# Exploring changes to a minibinder

The target is the beta-lactamase hydrolase-like protein phosphatase-like domain-containing protein from unclassified Xanthomonadaceae.

Target sequence: MNVSIPVFNPRQGVYSAGQPAAQDWQVFAASGITTVVNMRGPDELGGRDERAEVNAAGMKYLELPIVDGSAINADNAARLQQLLQDADGPVLLHCGSANRAGGLLALMAALNEGQAHAAALEFGRKAGMKSTEAAVQAALATHCNQAEQRC

Starting binder sequence: NLGFKSPKIRRLLRKLLKSKNPRVRWRADQIIRYAKQRNPKAVAKQVRKLLRVVKKDPKLRRKIIRYFRKYFIKHKLSLRLLQ

In silico complex, binder last:
């Protein structure tokens, strides 16, 4: 995929990336992506009308702000799974560097898809998870205590 | 087995995973993923979305409906969802 930034593809139809340039959206659309989920907070976009850019390329634009590690939690993992379930086709998750996208994907894989934690973490690493892994581990520990699930 | 014991469903899903239409491939992947999670309500939701994606292909729509009917009955899902 010839875009201005690194793109991760940890599973068929699921992509993660940092911040796309305006010209990248047409390449994403041509690759079959139907939906963009922006995980950056509104203060991170520098005044760009990213929704207008994505919509002009023919893709749907959704927001799921993950502004710090506390937002990598069970509620947002469930929201991510719902967005994927409802999507019309392949999805691009983007933040500043894919770190947050990879972290939330890992948490979703563990909590909502029932994957073993080691497999879920590897999935997140393939999606760009770096420093957010600590937040994922904390959220997994919290969920296990509240749900009394084997961890 | 792609999350299904039915050979007809498995053959259909293998074909759909190779479709030139990325929306069809996405639906096939989602059907398999929720079947492996043993979530028949989510499978049914994905089958309904697949039927919408292929709404202009009556032969394929009829095949999907025919192959998934027993699955819907087995899991006590409304057959109205297969329209």
């Amino acid at each position: 995929m010839n875009v201005s930034i690194p793109v991760f593809n940890p599973r068929q139809g699921v992509y993660s990336a940092g911040q796309p340039a305006a010209q990248d959206w047409q390449v994403f659309a041509a690759s079959g992506i139907t939906t963009v989920v922006n995980m950056r907070g509104p203060d991170e976009l520098g005044g760009r009308d990213e929704r207008a850019e994505v919509n002009a390329a023919g893709m749907k634009y959704l927001e799921l702000p993950i502004v710090d590690g506390s937002a990598i939690n069970a509620d947002n993992a469930a929201r991510l799974q719902q967005l994927l379930q409802d999507a019309d086709g392949p999805v691009l998750l983007h933040c500043g560097s894919a770190n947050r996208a990879g972290g939330l994907l890992a948490l979703m894989a563990a909590l909502n898809e029932g994957q073993a934690h080691a497999a879920a973490l590897e999935f997140g690493r393939k999606a760009g998870m770096k420093s957010t892994e600590a937040a994922v581990q904390a959220a997994l520990a919290t969920h296990c205590n509240q749900a009394e699930q084997r961890c | 087995n792609l999350g299904f014991k039915s050979p007809k469903i498995r053959r259909l899903l293998r074909k759909l995973l190779k479709s030139k239409n990325p929306r069809v491939r996405w639906r096939a992947d989602q059907i398999i993923r929720y079947a492996k999670q043993r979530n028949p309500k989510a499978v049914a939701k994905q089958v309904r979305k697949l039927l919408r994606v292929v709404k202009k292909d009556p032969k394929l729509r009829r095949k999907i409906i025919r192959y998934f009917r027993k699955y819907f009955i087995k899991h006590k899902l409304s057959l109205r969802l297969l329209q």

All structures and binding effects described here are computed predictions, not experimental measurements.

## W to F at position 26, V to I at position 53

Problem: The starting binder is our first template. What happens with W to F at position 26 and V to I at position 53?

Solution: The modelled interaction gets much stronger. Binder W26 rests against target G13, V14, L84, G89, P90 and V91. The smaller F26 keeps the glycines and proline, leaves the others and adds target A87, while binder I53 only grazes target D88. Binder R25 and D29 now reach target Q12, and binder Y34 reaches target Q81. A smaller ring may let the helix settle better, though neither change is tested alone. Both enter the template.

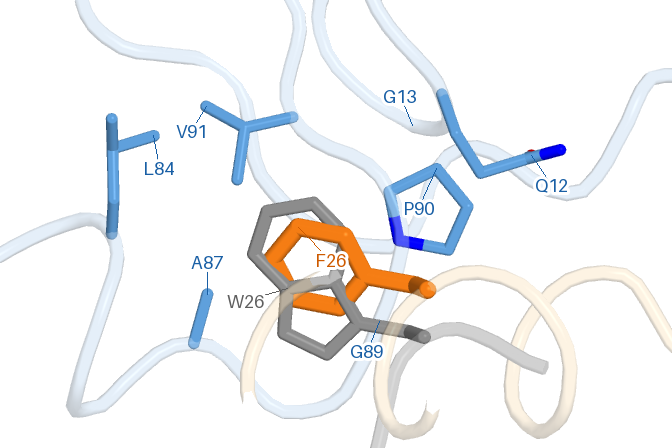
W to F at position 26, with the old side chain gray, the new one orange and target residues, including G13, G89 and P90, blue. Here and below, any dashes link polar atoms that lie close in one sampled model; the description keeps to bonds found in a majority of the models.

## I to V at position 64

Problem: Does I to V at position 64, in the binder's fourth helix, matter?

Solution: The predicted effect is neutral. Neither side chain makes lasting contact with the target. Binder R23 gains a hydrogen bond to the target's D88 backbone without evident benefit, and the template stays.

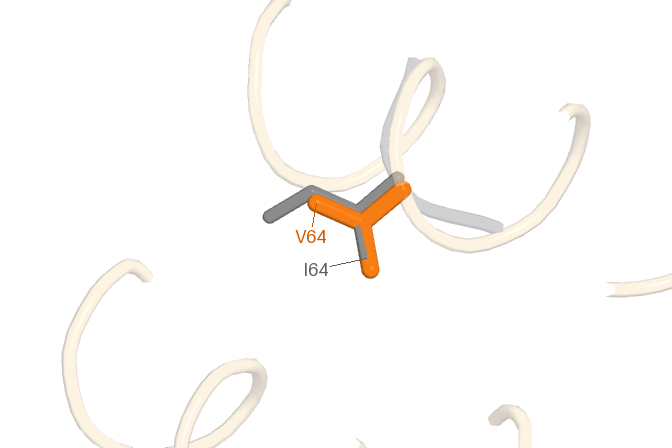
I to V at position 64, with no target residue close enough to show.

## D to E at position 29

Problem: What does lengthening an acidic side chain, D to E at position 29, do?

Solution: The modelled interaction stays about the same. Binder E29 keeps the contact with target Q12 and adds a salt bridge to target R11. Among other shifts, binder K49 loses its hydrogen bond to the target's D86 backbone, so gains and losses may cancel. The template keeps D29.

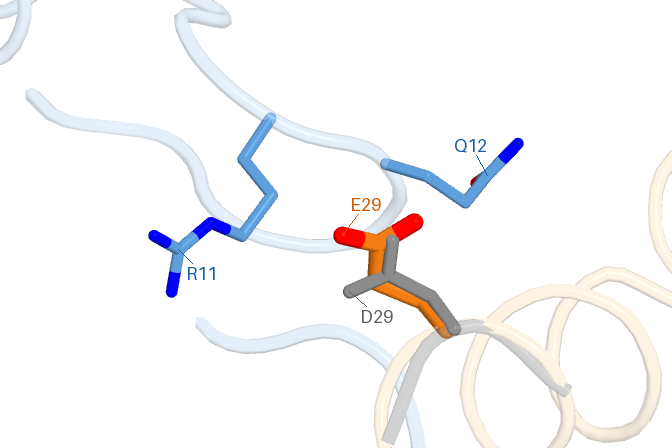
D to E at position 29, beside target R11 and Q12.

## F to E at position 26

Problem: How does the binder respond to F to E at position 26?

Solution: The predicted effect is strongly negative. Binder F26 lies against target G13, A87, G89 and P90, whereas the glutamate design has no reliable bound arrangement. Burying a charge on this largely nonpolar patch is probably costly. F26 stays.

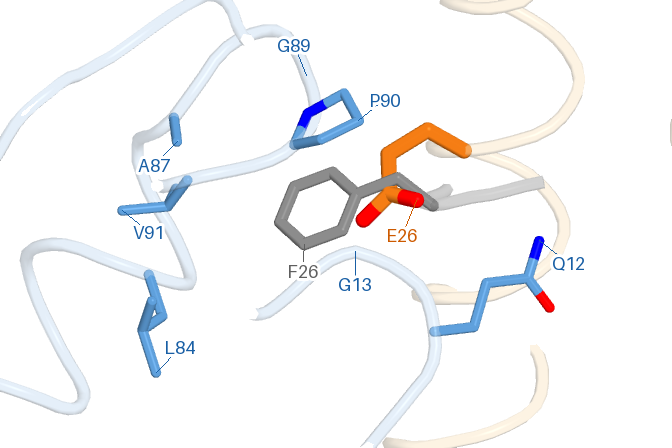
F to E at position 26, near target G13, A87, G89 and P90.

## Q to D at position 37

Problem: What follows from Q to D at position 37, farther along the binder's second helix?

Solution: The modelled interaction gets much weaker. Binder Q37 hydrogen-bonds to target Q81 and touches target E113. The new design cannot be placed with confidence, but a shorter, negative side chain might lose that bond and repel the target's glutamate. The template keeps Q37.

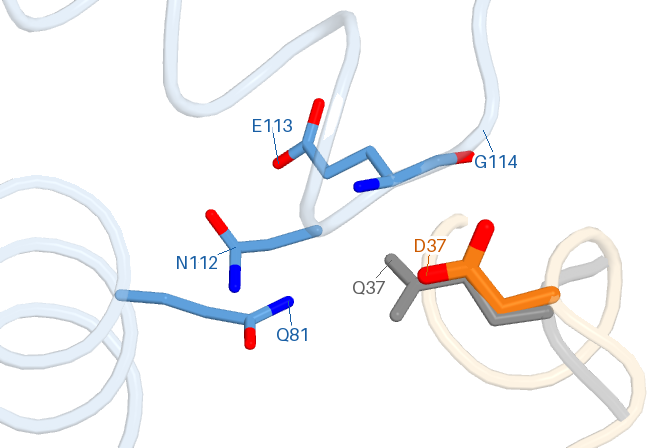
Q to D at position 37, near target Q81, N112 and E113.

## F to T at position 26

Problem: How does a small, uncharged residue fare, with F to T at position 26?

Solution: This change has a large negative predicted effect. Binder T26 still meets target G13 and G89 but loses A87 and P90, suggesting that threonine covers too little of the patch. Binder Y34 also loses its hydrogen bond to target Q85. The template is unchanged.

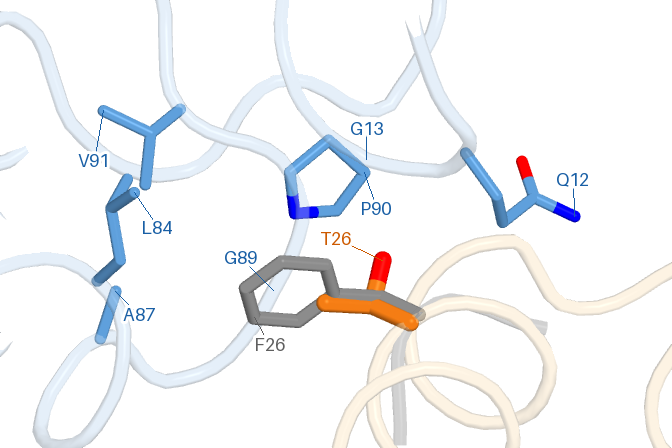
F to T at position 26, with target G13, A87, G89 and P90.

## R to K at position 27

Problem: R to K at position 27 preserves the positive charge. Does it make a difference?

Solution: The modelled interaction gets stronger. Both residues hydrogen-bond to the target's A87 backbone, but binder K27 also lies against target D88. The slimmer lysine may fit this acidic loop better, even though binder F26 loses target A87 and binder Y34 loses its contact with target Q81 and its bond to target Q85. K27 joins the template.

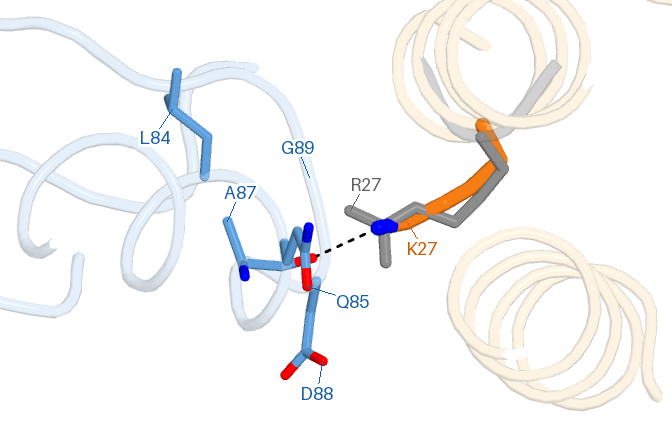
R to K at position 27, beside target A87 and D88.

## D to N at position 57

Problem: What comes of removing a charge through D to N at position 57?

Solution: The predicted effect is negligible. This binder loop position has no persistent target contact with either residue, and the template keeps D57.

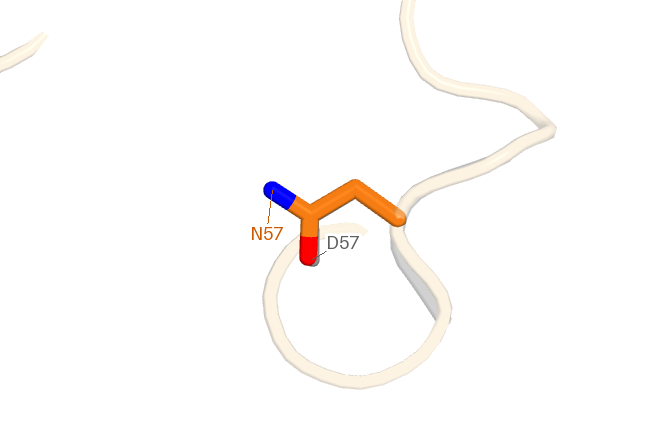
D to N at position 57, with no target residue near enough to draw.

## R to Q at position 23, F to W at position 26

Problem: What if R to Q at position 23 accompanies F to W at position 26?

Solution: A much weaker modelled interaction results. In the template, binder R23 contacts target T34 and P90, next to the patch under binder F26. The new design has no dependable placement. The bulkier ring, the loss of arginine or both could be responsible, and neither change is kept.

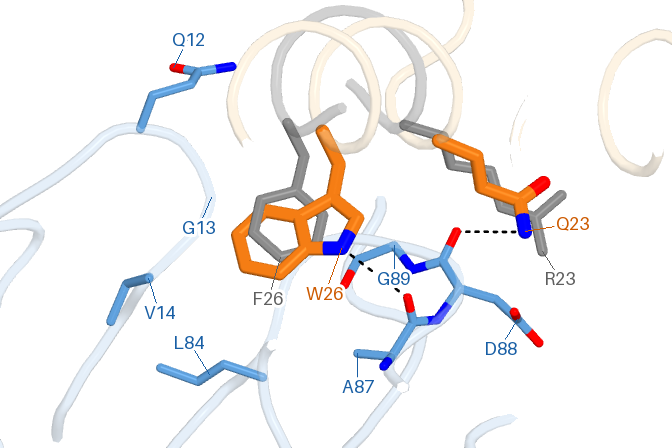
R to Q at position 23 and F to W at position 26, near target G13, D88 and G89.

## G to Y at position 3

Problem: Does adding a ring, with G to Y at position 3, alter anything?

Solution: The modelled interaction is essentially unchanged. Neither residue in this binder loop settles against the target, so the added bulk seems to find no partner. G3 remains.

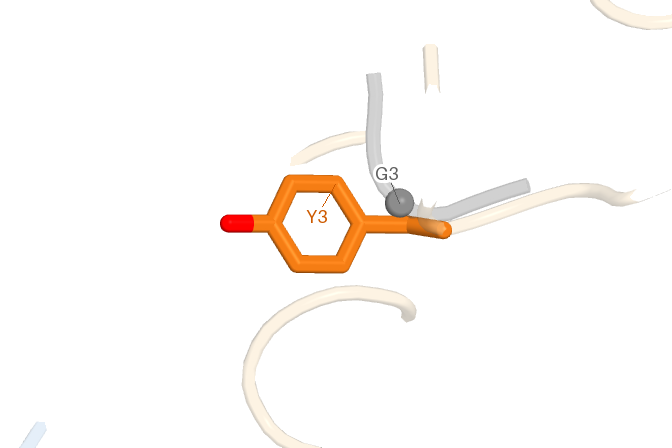
G to Y at position 3, with no target residue within drawing range.

## R to G at position 23, K to Y at position 27

Problem: How do R to G at position 23 and K to Y at position 27 fare together?

Solution: Their predicted effect is strongly negative. Binder G23 loses target T34 and only brushes target P90, although binder Y27 hydrogen-bonds to the target backbone at D88 and G89 as well as A87. Lost packing, glycine's tendency to loosen helices or the removal of two positive charges may outweigh the added bonds. The template stands.

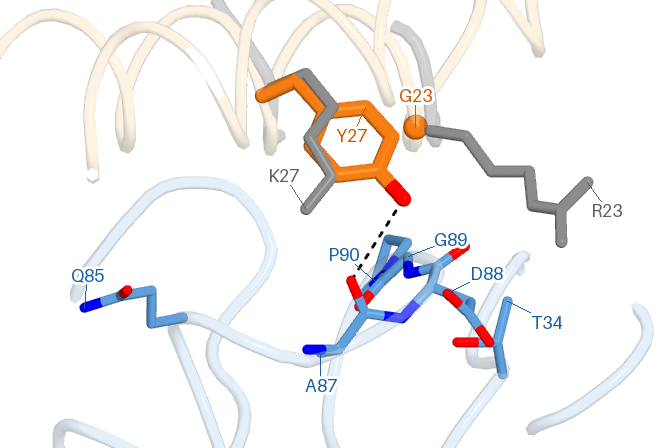
R to G at position 23 and K to Y at position 27, with target T34, A87, D88, G89 and P90.

## S to P at position 78

Problem: Proline restricts the backbone. What does S to P at position 78 do?

Solution: It leaves the modelled interaction about where it was. This position lies in a binder loop and has no steady hold on the target before or after. The template keeps S78.

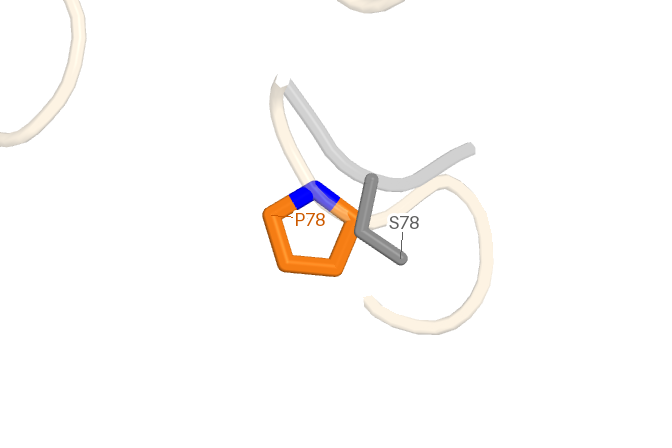
S to P at position 78, with no target residue close enough to appear.

## Q to L at position 30

Problem: What happens when Q to L at position 30 makes a polar site hydrophobic?

Solution: The modelled interaction gets weaker. Binder Q30 hydrogen-bonds to the backbone of target L84. Leucine's side chain cannot form that bond and makes only glancing contact, which probably explains the decline. Q30 stays.

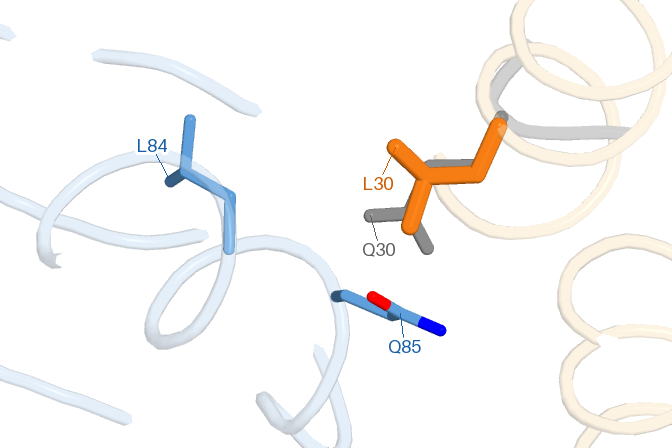
Q to L at position 30, beside target L84 and Q85.

## K to V at position 27, K to E at position 49

Problem: What do you expect from K to V at position 27 with K to E at position 49?

Solution: The predicted effect is negative and large. Binder V27 loses the lysine's hold on target A87 and D88. Binder K49 hydrogen-bonds to the target's D86 backbone and forms a salt bridge with target D88, whereas E49 merely sits against that aspartate. Charge repulsion plausibly contributes, but the two changes cannot be separated. Both are dropped.

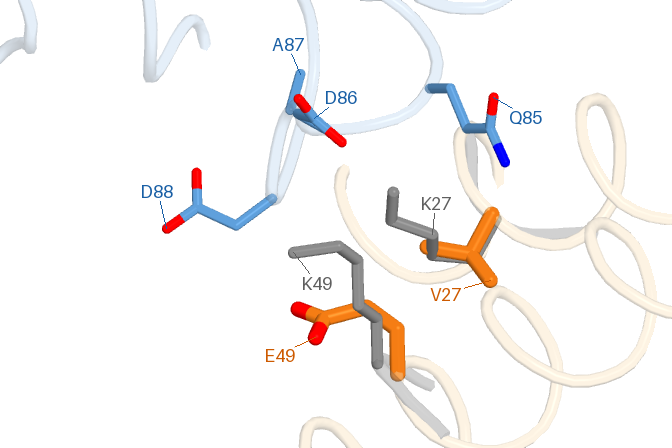
K to V at position 27 and K to E at position 49, near target D86, A87 and D88.

## K to L at position 27, Q to K at position 37

Problem: How does K to L at position 27 combine with Q to K at position 37?

Solution: Together they make the modelled interaction weaker. Binder L27 only skims target A87 and D88, without the backbone hydrogen bond, and binder K49 loses its salt bridge to target D88. Binder K37 touches target E113, as glutamine does, but forms no salt bridge that might compensate. Neither change is carried forward.

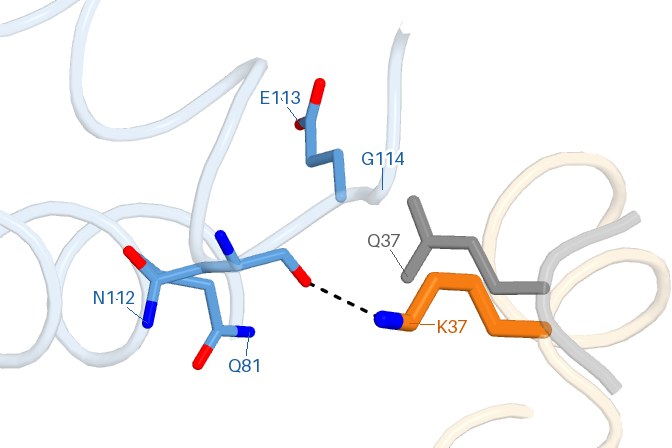
Q to K at position 37, with target Q81, N112 and E113.

## F to Y at position 26

Problem: What does one added hydroxyl do, in F to Y at position 26?

Solution: The predicted effect is negative. Binder Y26 keeps the ring's contacts, adds target A87 and hydrogen-bonds to the target's L84 backbone. However, binder Q30 loses its own bond to that backbone, and binder K49 loses its salt bridge to target D88. The hydroxyl may be displacing an existing partner. The template keeps F26.

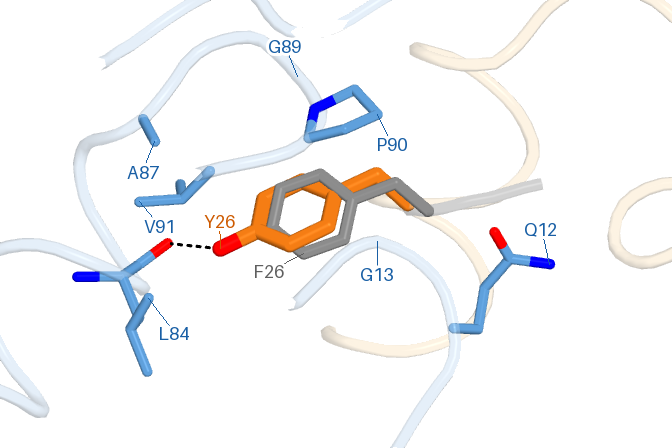
F to Y at position 26, near target G13, L84, G89 and P90.

## R to Q at position 33, Y to T at position 34

Problem: What results from R to Q at position 33 plus Y to T at position 34?

Solution: The modelled interaction becomes much weaker. Binder Q33 still touches target R11, now without a like charge, but binder T34 hardly reaches target Q85, where tyrosine rests. Binder Q30 also loses its hydrogen bond and binder K49 its salt bridge. These losses may outweigh any relief from repulsion, and the template stays.

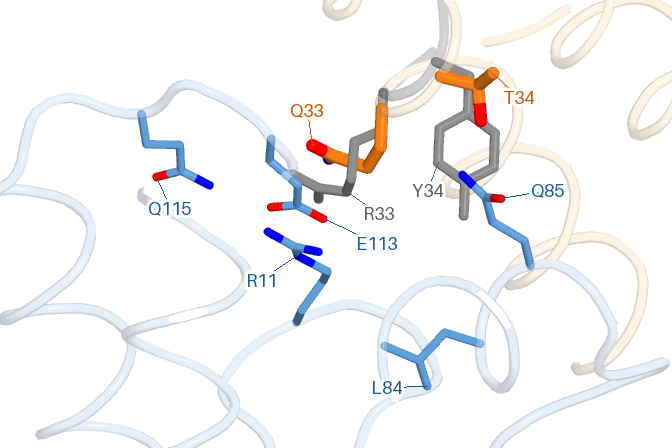
R to Q at position 33 and Y to T at position 34, with target R11, L84 and Q85.

## A to R at position 42

Problem: How does A to R at position 42, in the binder's third helix, turn out?

Solution: The predicted effect is roughly neutral. Binder A42 scarcely meets target Q85, while R42 rests against it and hydrogen-bonds to target Q81. The contacts do not explain why no gain follows. A42 remains.

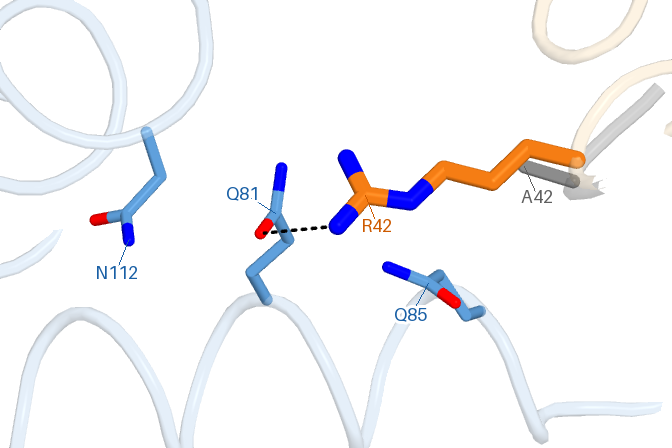
A to R at position 42, beside target Q81, Q85 and N112.

## F to L at position 26, Q to T at position 46

Problem: What is the effect of F to L at position 26 with Q to T at position 46?

Solution: The modelled interaction gets far weaker. Binder L26 keeps target G13 and G89 but loses P90, and binder T46 lacks glutamine's hydrogen bond to the target's Q85 backbone. Either smaller side chain may fall short of its partner, and neither is kept.

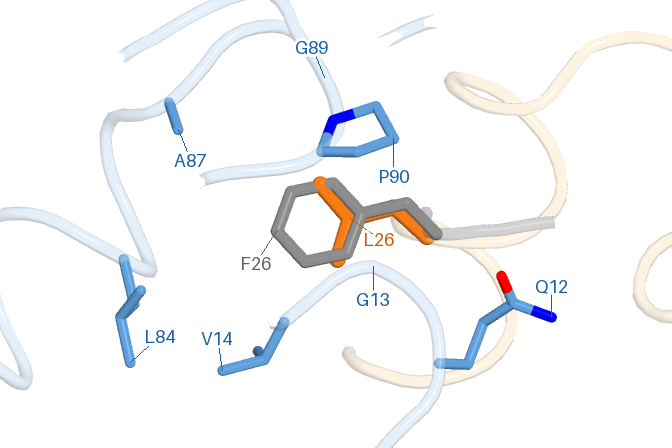
F to L at position 26, near target G13, G89 and P90.

## The resulting design

The best design overall carries W to F at position 26, R to K at position 27 and V to I at position 53. Its modelled interaction is much stronger than the starting binder's, and its interface is predicted with confidence.

Final binder sequence: NLGFKSPKIRRLLRKLLKSKNPRVRFKADQIIRYAKQRNPKAVAKQVRKLLRIVKKDPKLRRKIIRYFRKYFIKHKLSLRLLQ

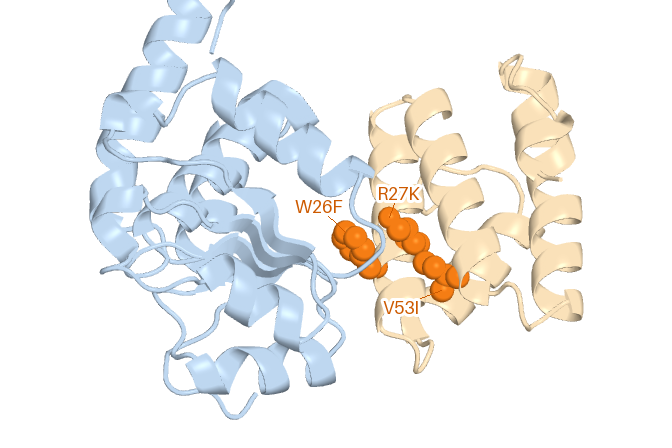
The whole final complex, with the target pale blue, the binder pale orange and the side chains that differ from the start as orange spheres.

## What this target wants from a binder

The predictions favor an interface built on the binder's second and third helices. At binder position 26 they favor a plain aromatic ring over target G13, G89 and P90. Glutamate, threonine and tyrosine each do worse than phenylalanine, as do designs pairing tryptophan or leucine with another change.

Around that ring, they favor long polar side chains that reach the target backbone from L84 to A87: binder K27, Q30, Q46 and K49. Binder K45 and K49 also complement the negative charges of target D86 and D88, and glutamine suits binder position 37. Binder R23 and Y34 add packing, although their value, like that of Q46 and K49, is inferred from paired changes.

The predictions argue against aspartate facing target E113, hydrophobic replacements for the backbone-bonding residues, and new hydrogen bonds that displace existing ones. They offer little reward for changes away from the interface, at binder positions 3, 57, 64 and 78.